How does a nanobody grip a surface that mixes charge with grease? This site on a bacterial acyl-CoA thioesterase sets glutamates and arginines beside a hydrophobic loop, so a binder must cover nonpolar side chains while finding partners for the charges it takes out of water.

The structures here are predicted, and every verdict on binding is computed from them rather than measured.

Target: MPQSRMFVHKIQIQLYHTDAAGILFYSRLFDLAFEAFNAFLQSLNISVAWIIRESDFLMPYVHAEADYLIPLKVGDEVVFHLKIERIGNSSFVVHYAVHLGDQTAATIKTVHVTIDKLGKHKIDLPEKLRQALESYFYLSES

Starting nanobody: QVQLVETGGGLVQPGGSLRLSCTASGFTFSRRLMTWYRQAPGKQRELVAVISSTGGFTNYTDSVRGRFTISRDNTKNMVYLQMNSLKPEDTAVYYCNVGRSDSWGQGTQVTVSS

Backbone model:
Amino acid sequence: MPQSRMFVHKIQIQLYHTDAAGILFYSRLFDLAFEAFNAFLQSLNISVAWIIRESDFLMPYVHAEADYLIPLKVGDEVVFHLKIERIGNSSFVVHYAVHLGDQTAATIKTVHVTIDKLGKHKIDLPEKLRQALESYFYLSES
Amino acid sequence: QVQLVETGGGLVQPGGSLRLSCTASGFTFSRRLMTWYRQAPGKQRELVAVISSTGGFTNYTDSVRGRFTISRDNTKNMVYLQMNSLKPEDTAVYYCNVGRSDSWGQGTQVTVSS
């Protein structure tokens, strides 16, 4: 029986991500989460570039939240664990756990909707996207 | 709108089996991932099993893995939970759900006692 999957993306905290004390600036966490999400979409052959240039839909963010548990410093190597928390008709929720070694340093949730490019109305999740997201749906509550 | 009707619960002895059924309506069933949750007395509702829209993927919490089997029939808009080797700790109200949504049915009571 196949289990639900988890997408893993590794990032090293660089100087330009940090404040004057060398600590990850709070807003840069969302930039790193987007890097992980972009890599995730690329792994599904539904890259951001393809969505913008080729597809008939857009996938904007409509909500983002984060909890900051352990400060991240220049040079830290973190691992993003990406899972799908919810799948609606025209929306989905992505959950990110940011690991520093064995510790969870931060968590992030983002909410996405699918809209048509011309009318800016919600559309059902495209079939390819929906099926790919389902294999990353997780069971554990955060 | 979304309607979920759970049936098949009952009283069973440890080691016994039950098959739960869920009839779903008010949405395009074949396009939606379905789940089973349970809620024991005094506890929070917990997710126990998931099945993809096509049935190609399933997953379970560790406490039920190997004993419970989720399945679906997209021609009948039904999702099932086959529960084998039942234990007293499986005693709960069982609910099906569309993904992880806020729409709930009445649930069906499963009681495992000697």

Numbering is sequential along each chain, not by an antibody scheme. All substitutions are in the binder, made on the best design so far, the incumbent.

## Design 1

Leu33 packs against target Glu134 and Phe137, and Phe57 against target Pro2 and Ser135. With Leu33Pro and Phe57Tyr, does the binder become less sticky?

Prediction: Yes, far less sticky. No reliable pose emerges. Proline may distort the CDR1 backbone, which hydrogen-bonds to Glu134, though tyrosine could share the blame.

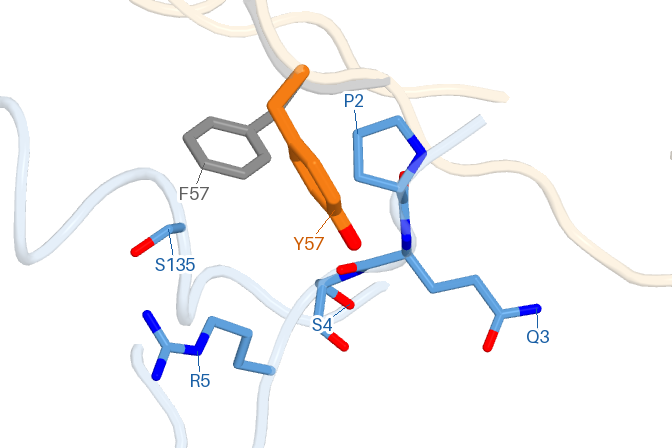
Phe57Tyr on the earlier pose near target Pro2 and Ser135, with the old side chain gray, the new orange and target residues blue. These views use one predicted model apiece and draw its polar contacts as dashes; only those that persist from model to model count as bonds in the text.

## Design 2

Arg100 hydrogen-bonds to the target backbone at Glu85 and Tyr138 and, like Leu33, touches target Phe137. Leu33Arg with Arg100Phe would impair recognition: true?

Prediction: True, severely. The binder's placement becomes uncertain. Phenylalanine's side chain cannot make those bonds, and a charge at 33 probably suits Phe137 poorly.

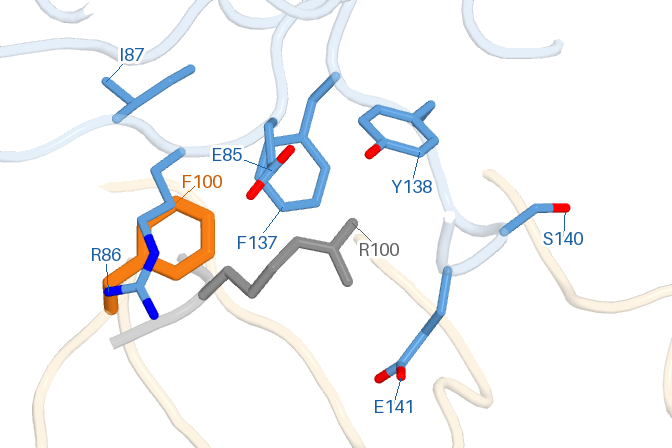
Arg100Phe on the earlier pose, near target Glu85, Phe137 and Tyr138.

## Design 3

Thr54 only grazes target Gln131, and Gly99 target Phe137. What do Thr54Ile and Gly99Asp do to binding?

Prediction: They strengthen it greatly, and both enter the incumbent. Asp99 takes over from binder Asp102 in a salt bridge with target Arg86, and hydrogen-bonds to the backbone of target Ile87. Ile54 remains peripheral, so aspartate is the likelier contributor, although neither is tested alone.

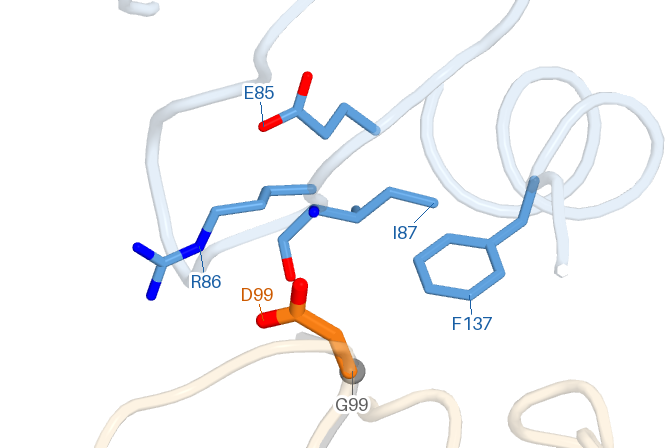
Gly99Asp beside target Arg86, Ile87 and Phe137.

## Design 4

Arg31 forms a salt bridge with target Glu127, while Ser101 brushes target Arg86. Do Arg31Glu and Ser101Asp represent an improvement?

Prediction: No, a large regression, with no dependable pose. Reversing the charge at 31 plausibly turns attraction to Glu127 into repulsion.

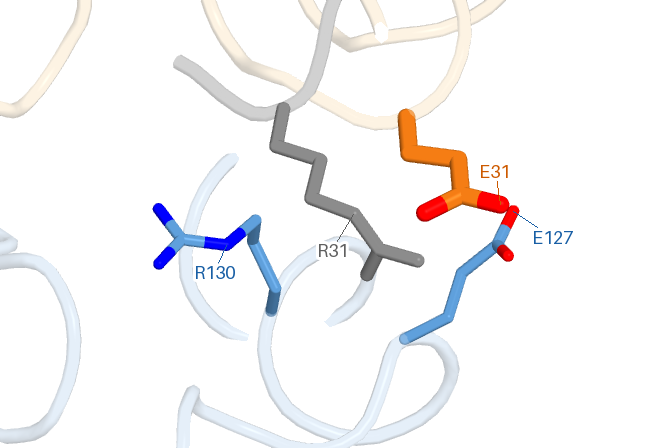
Arg31Glu beside target Glu127 and Arg130.

## Design 5

With Asp99 present, Leu33 still covers target Glu134 and Phe137, and Arg100 still bonds to the target backbone. Do Leu33Arg and Arg100Phe make this incumbent less sticky?

Prediction: Yes, much less. Again no convincing complex forms, suggesting that Asp99 cannot compensate for the contacts given up.

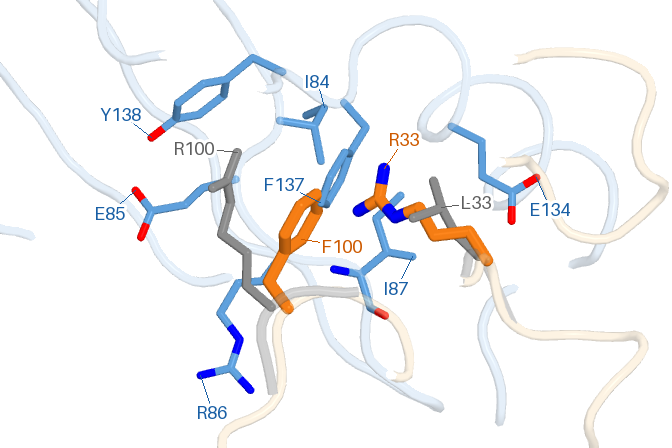
Arg100Phe and Leu33Arg on the earlier pose, near target Glu85, Glu134 and Phe137.

## Design 6

Arg100 lies against target Glu85, Arg86, Phe137 and Tyr138, whereas Ser101 hardly reaches Arg86. Arg100Asn with Ser101Asn would impair recognition: true?

Prediction: True, and badly. The pose is unresolved. Asparagine can hydrogen-bond, but is probably too short to reach arginine's partners.

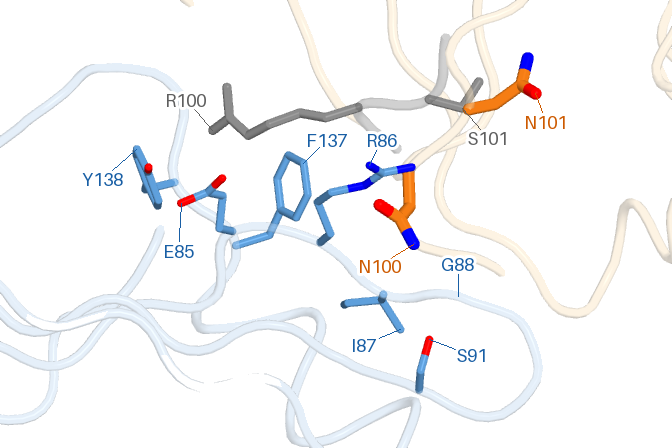
Arg100Asn and Ser101Asn on the earlier pose, near target Glu85, Arg86 and Tyr138.

## Design 7

In CDR2, Ser53 hydrogen-bonds to target Glu134 through both side chain and backbone, and Ile54 skims target Gln131. What do Ser53Phe and Ile54Leu do to binding?

Prediction: They weaken it sharply, leaving no trustworthy pose. A ring without a hydrogen-bond donor may leave Glu134 short of a partner.

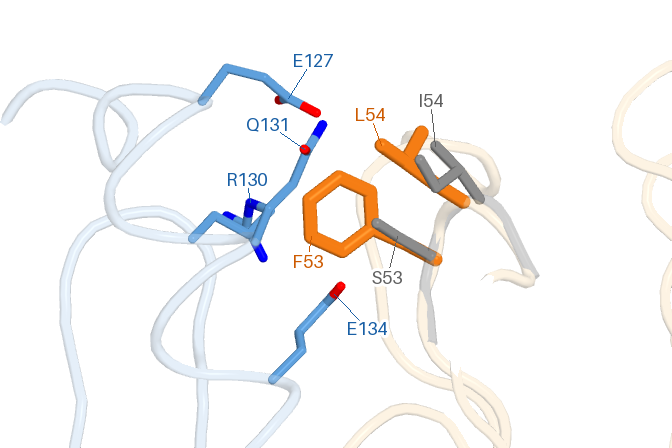
Ser53Phe and Ile54Leu on the earlier pose, near target Gln131 and Glu134.

## Design 8

Ser53 bonds to target Glu134, and Phe57 rests on target Pro2 and Ser135. Are Ser53Thr and Phe57Leu an improvement?

Prediction: No, a major regression. Thr53 keeps both bonds, but Leu57 loses Pro2. Binder Arg32 loses its bond to target Asn89 and approaches the like charge of target Arg86, while Arg31 gains a salt bridge to target Asp124. These mixed changes only partly explain so large a drop.

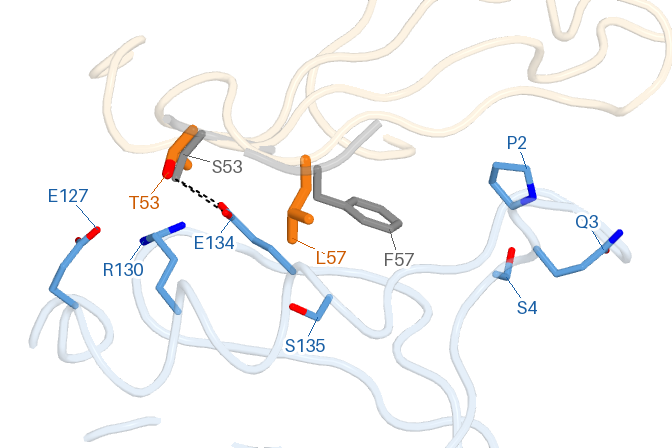
Ser53Thr and Phe57Leu beside target Pro2, Glu134 and Ser135.

## Design 9

Arg32 hydrogen-bonds to target Asn89 and the Ile87 backbone, and Arg100 to the target backbone at Glu85 and Tyr138. With Arg32Tyr and Arg100Gln, is the binder less sticky?

Prediction: Yes, by a wide margin. It cannot be placed reliably, perhaps because neither replacement matches arginine's combination of reach and multiple donors.

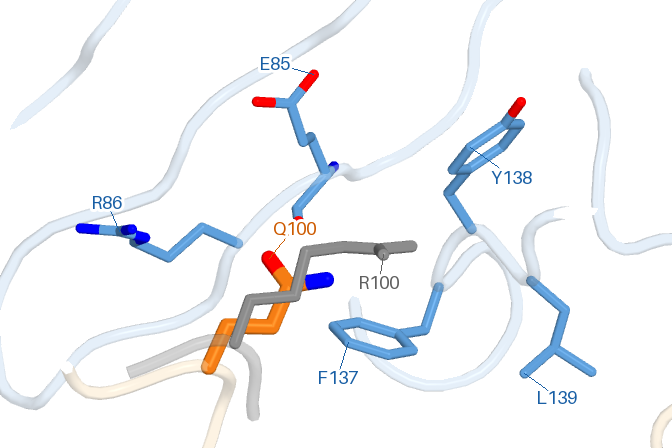
Arg100Gln beside target Glu85, Phe137 and Tyr138.

## Design 10

Ser53 engages target Glu134, while Gly56 scarcely meets target Met1 and Pro2. Ser53His with Gly56Ser would impair recognition: true?

Prediction: Not true; recognition improves, and both join the incumbent. His53 hydrogen-bonds to target Glu127 and Glu134 and packs against target Arg130, while Ser56 makes no lasting contact. Arg31 shifts its salt bridge from Glu127 to target Asp124, and binder Arg32 and Asp99 each lose a hydrogen bond. A polar ring spanning two glutamates plausibly explains the gain, though it is not tested separately.

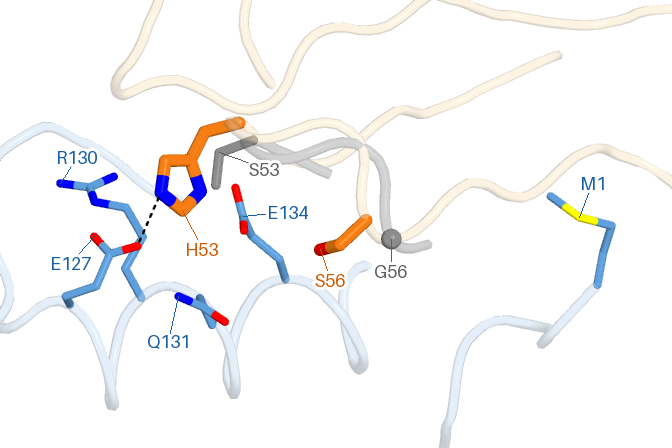
Ser53His and Gly56Ser with target Met1, Glu127, Arg130 and Glu134.

## Design 11

Leu33 contacts target Glu134 and Phe137; Asn59 touches target Gln3 and Leu139 and hydrogen-bonds to target Ser4. What do Leu33Val and Asn59Val do to binding?

Prediction: They weaken it greatly, and no clear pose remains. Valine may fall short at 33, and its side chain cannot bond to Ser4 from 59.

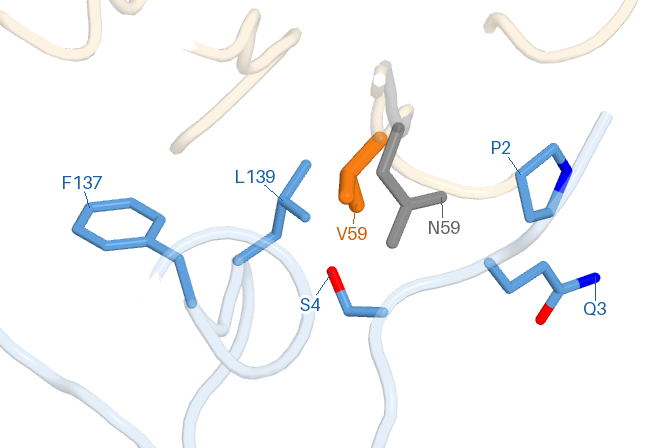
Asn59Val on the earlier pose, near target Gln3, Ser4 and Leu139.

## Design 12

Thr35 touches target Phe137, and Asp99 pairs with target Arg86. Do Thr35Ile and Asp99His improve binding?

Prediction: No, they are a steep regression. The complex is poorly defined. Losing the salt bridge is a likely cause, and isoleucine may also crowd Phe137.

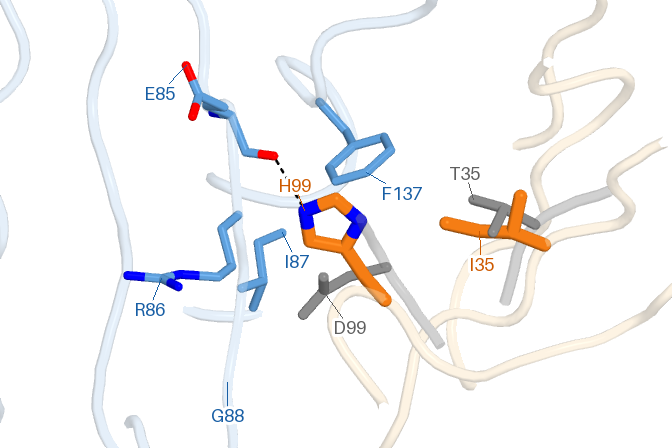
Asp99His and Thr35Ile beside target Arg86 and Phe137.

## Design 13

Phe57 now nestles among target Pro2, Gln3, Ser4, Glu134 and Ser135, while Ser101 grazes target Arg86. Do Phe57Trp and Ser101Pro make the binder less sticky?

Prediction: Yes, far less, with no settled placement. Tryptophan may overfill that niche, or proline may bend CDR3.

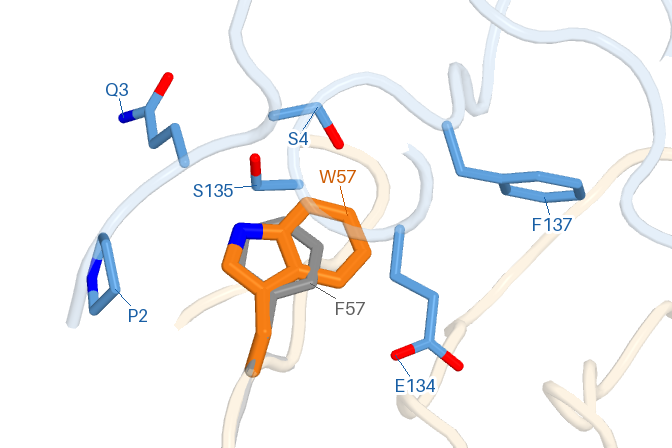
Phe57Trp on the earlier pose, near target Pro2, Ser4 and Ser135.

## Design 14

Phe57 sits between the target's N-terminus and a helix, and Asp99 holds target Arg86. Phe57Tyr with Asp99Pro would impair recognition: true?

Prediction: True, drastically. No credible pose appears. Proline removes the charge and probably reshapes CDR3; tyrosine's own effect cannot be separated.

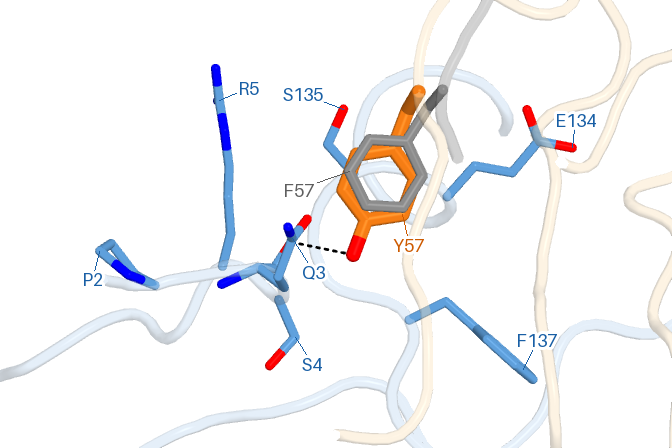
Phe57Tyr beside target Pro2, Glu134 and Ser135.

## Design 15

Leu33 and Ser52 both lean on target Glu134, and Leu33 also on target Phe137. What do Leu33Arg and Ser52Ile do to binding?

Prediction: They weaken it severely, and the pose becomes doubtful. Although arginine could pair with glutamate, two larger side chains may not fit here.

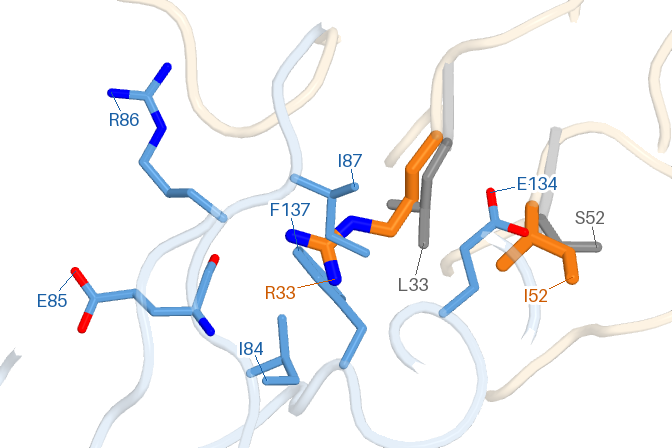
Leu33Arg and Ser52Ile on the earlier pose, near target Glu134 and Phe137.

## Design 16

Val50 packs against target Phe137 and Leu139, and Phe57 spans the target's N-terminus, Glu134 and Ser135. Are Val50Trp and Phe57Arg an improvement?

Prediction: No, a regression. Trp50 adds contact with target Ser4 and a hydrogen bond to the Phe137 backbone. Arg57 bonds to Ser135, but packs less widely and lies near target Arg5. Lost packing and repulsion may outweigh the gains.

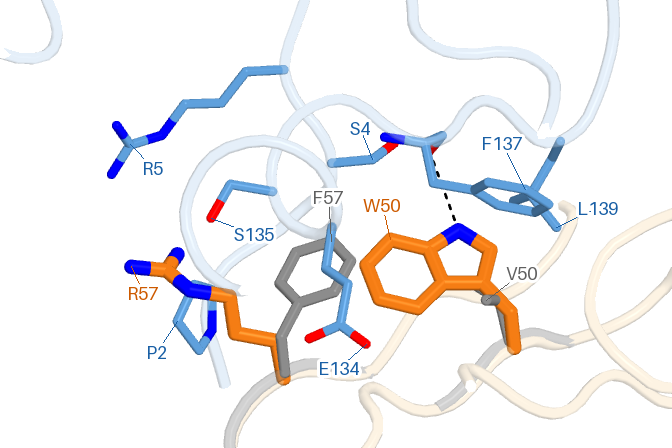
Phe57Arg and Val50Trp beside target Arg5, Ser135 and Phe137.

## Design 17

Leu33 and Asp99 both touch target Phe137, and Asp99 also pairs with target Arg86. With Leu33Val and Asp99Leu, does the binder become less sticky?

Prediction: Yes, much less, without a reliable pose. Leucine resembles aspartate in shape but lacks its charge, which probably matters; shortening residue 33 may add to the loss.

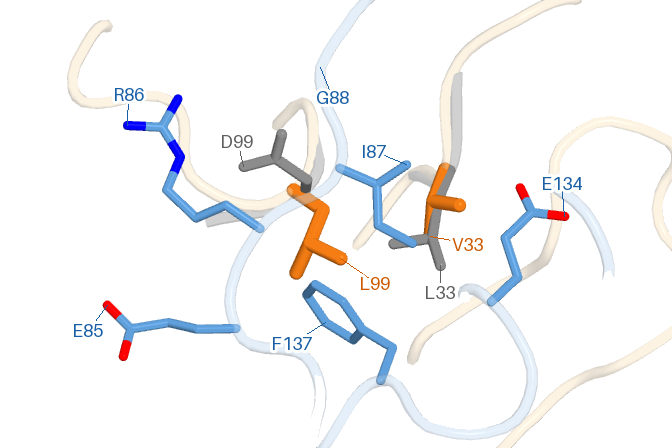
Asp99Leu and Leu33Val on the earlier pose, near target Arg86, Glu134 and Phe137.

## What the target wants

Design 10 is the best overall, carrying Ser53His, Thr54Ile, Gly56Ser and Gly99Asp. Its interface is modelled with confidence, and its predicted binding is far better than the starting nanobody's.

Final nanobody: QVQLVETGGGLVQPGGSLRLSCTASGFTFSRRLMTWYRQAPGKQRELVAVISHIGSFTNYTDSVRGRFTISRDNTKNMVYLQMNSLKPEDTAVYYCNVDRSDSWGQGTQVTVSS

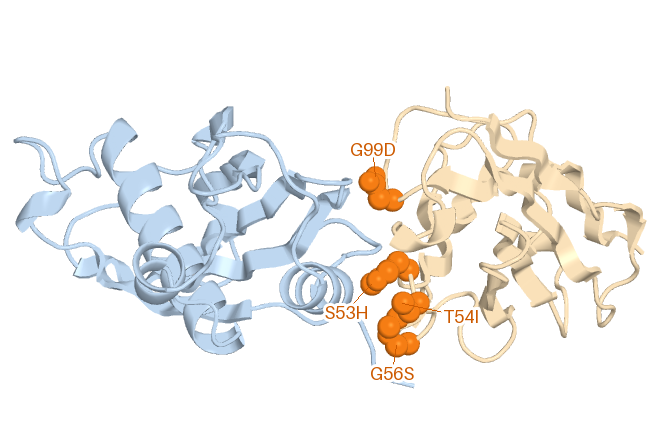
The final complex, with the target pale blue, the binder pale orange and side chains that differ from the start as orange spheres.

The predictions favor a hydrophobic center, with binder Leu33, Thr35, Leu47 and Val50 covering target Phe137 and Leu139, and Phe57 and Asn59 meeting the target's N-terminus. Around it they favor matched polar partners: aspartate at 99 for target Arg86, a hydrogen-bonding ring at 53 for target Glu127 and Glu134, a positive charge at 31 for nearby acids, and arginines at 32 and 100 to reach the target backbone.

They disfavor designs that replace Leu33, Phe57 or Arg100, remove the acid at 99, reverse the charge at 31, or put proline in these loops. Because the substitutions come in pairs, each preference for a single position remains an inference.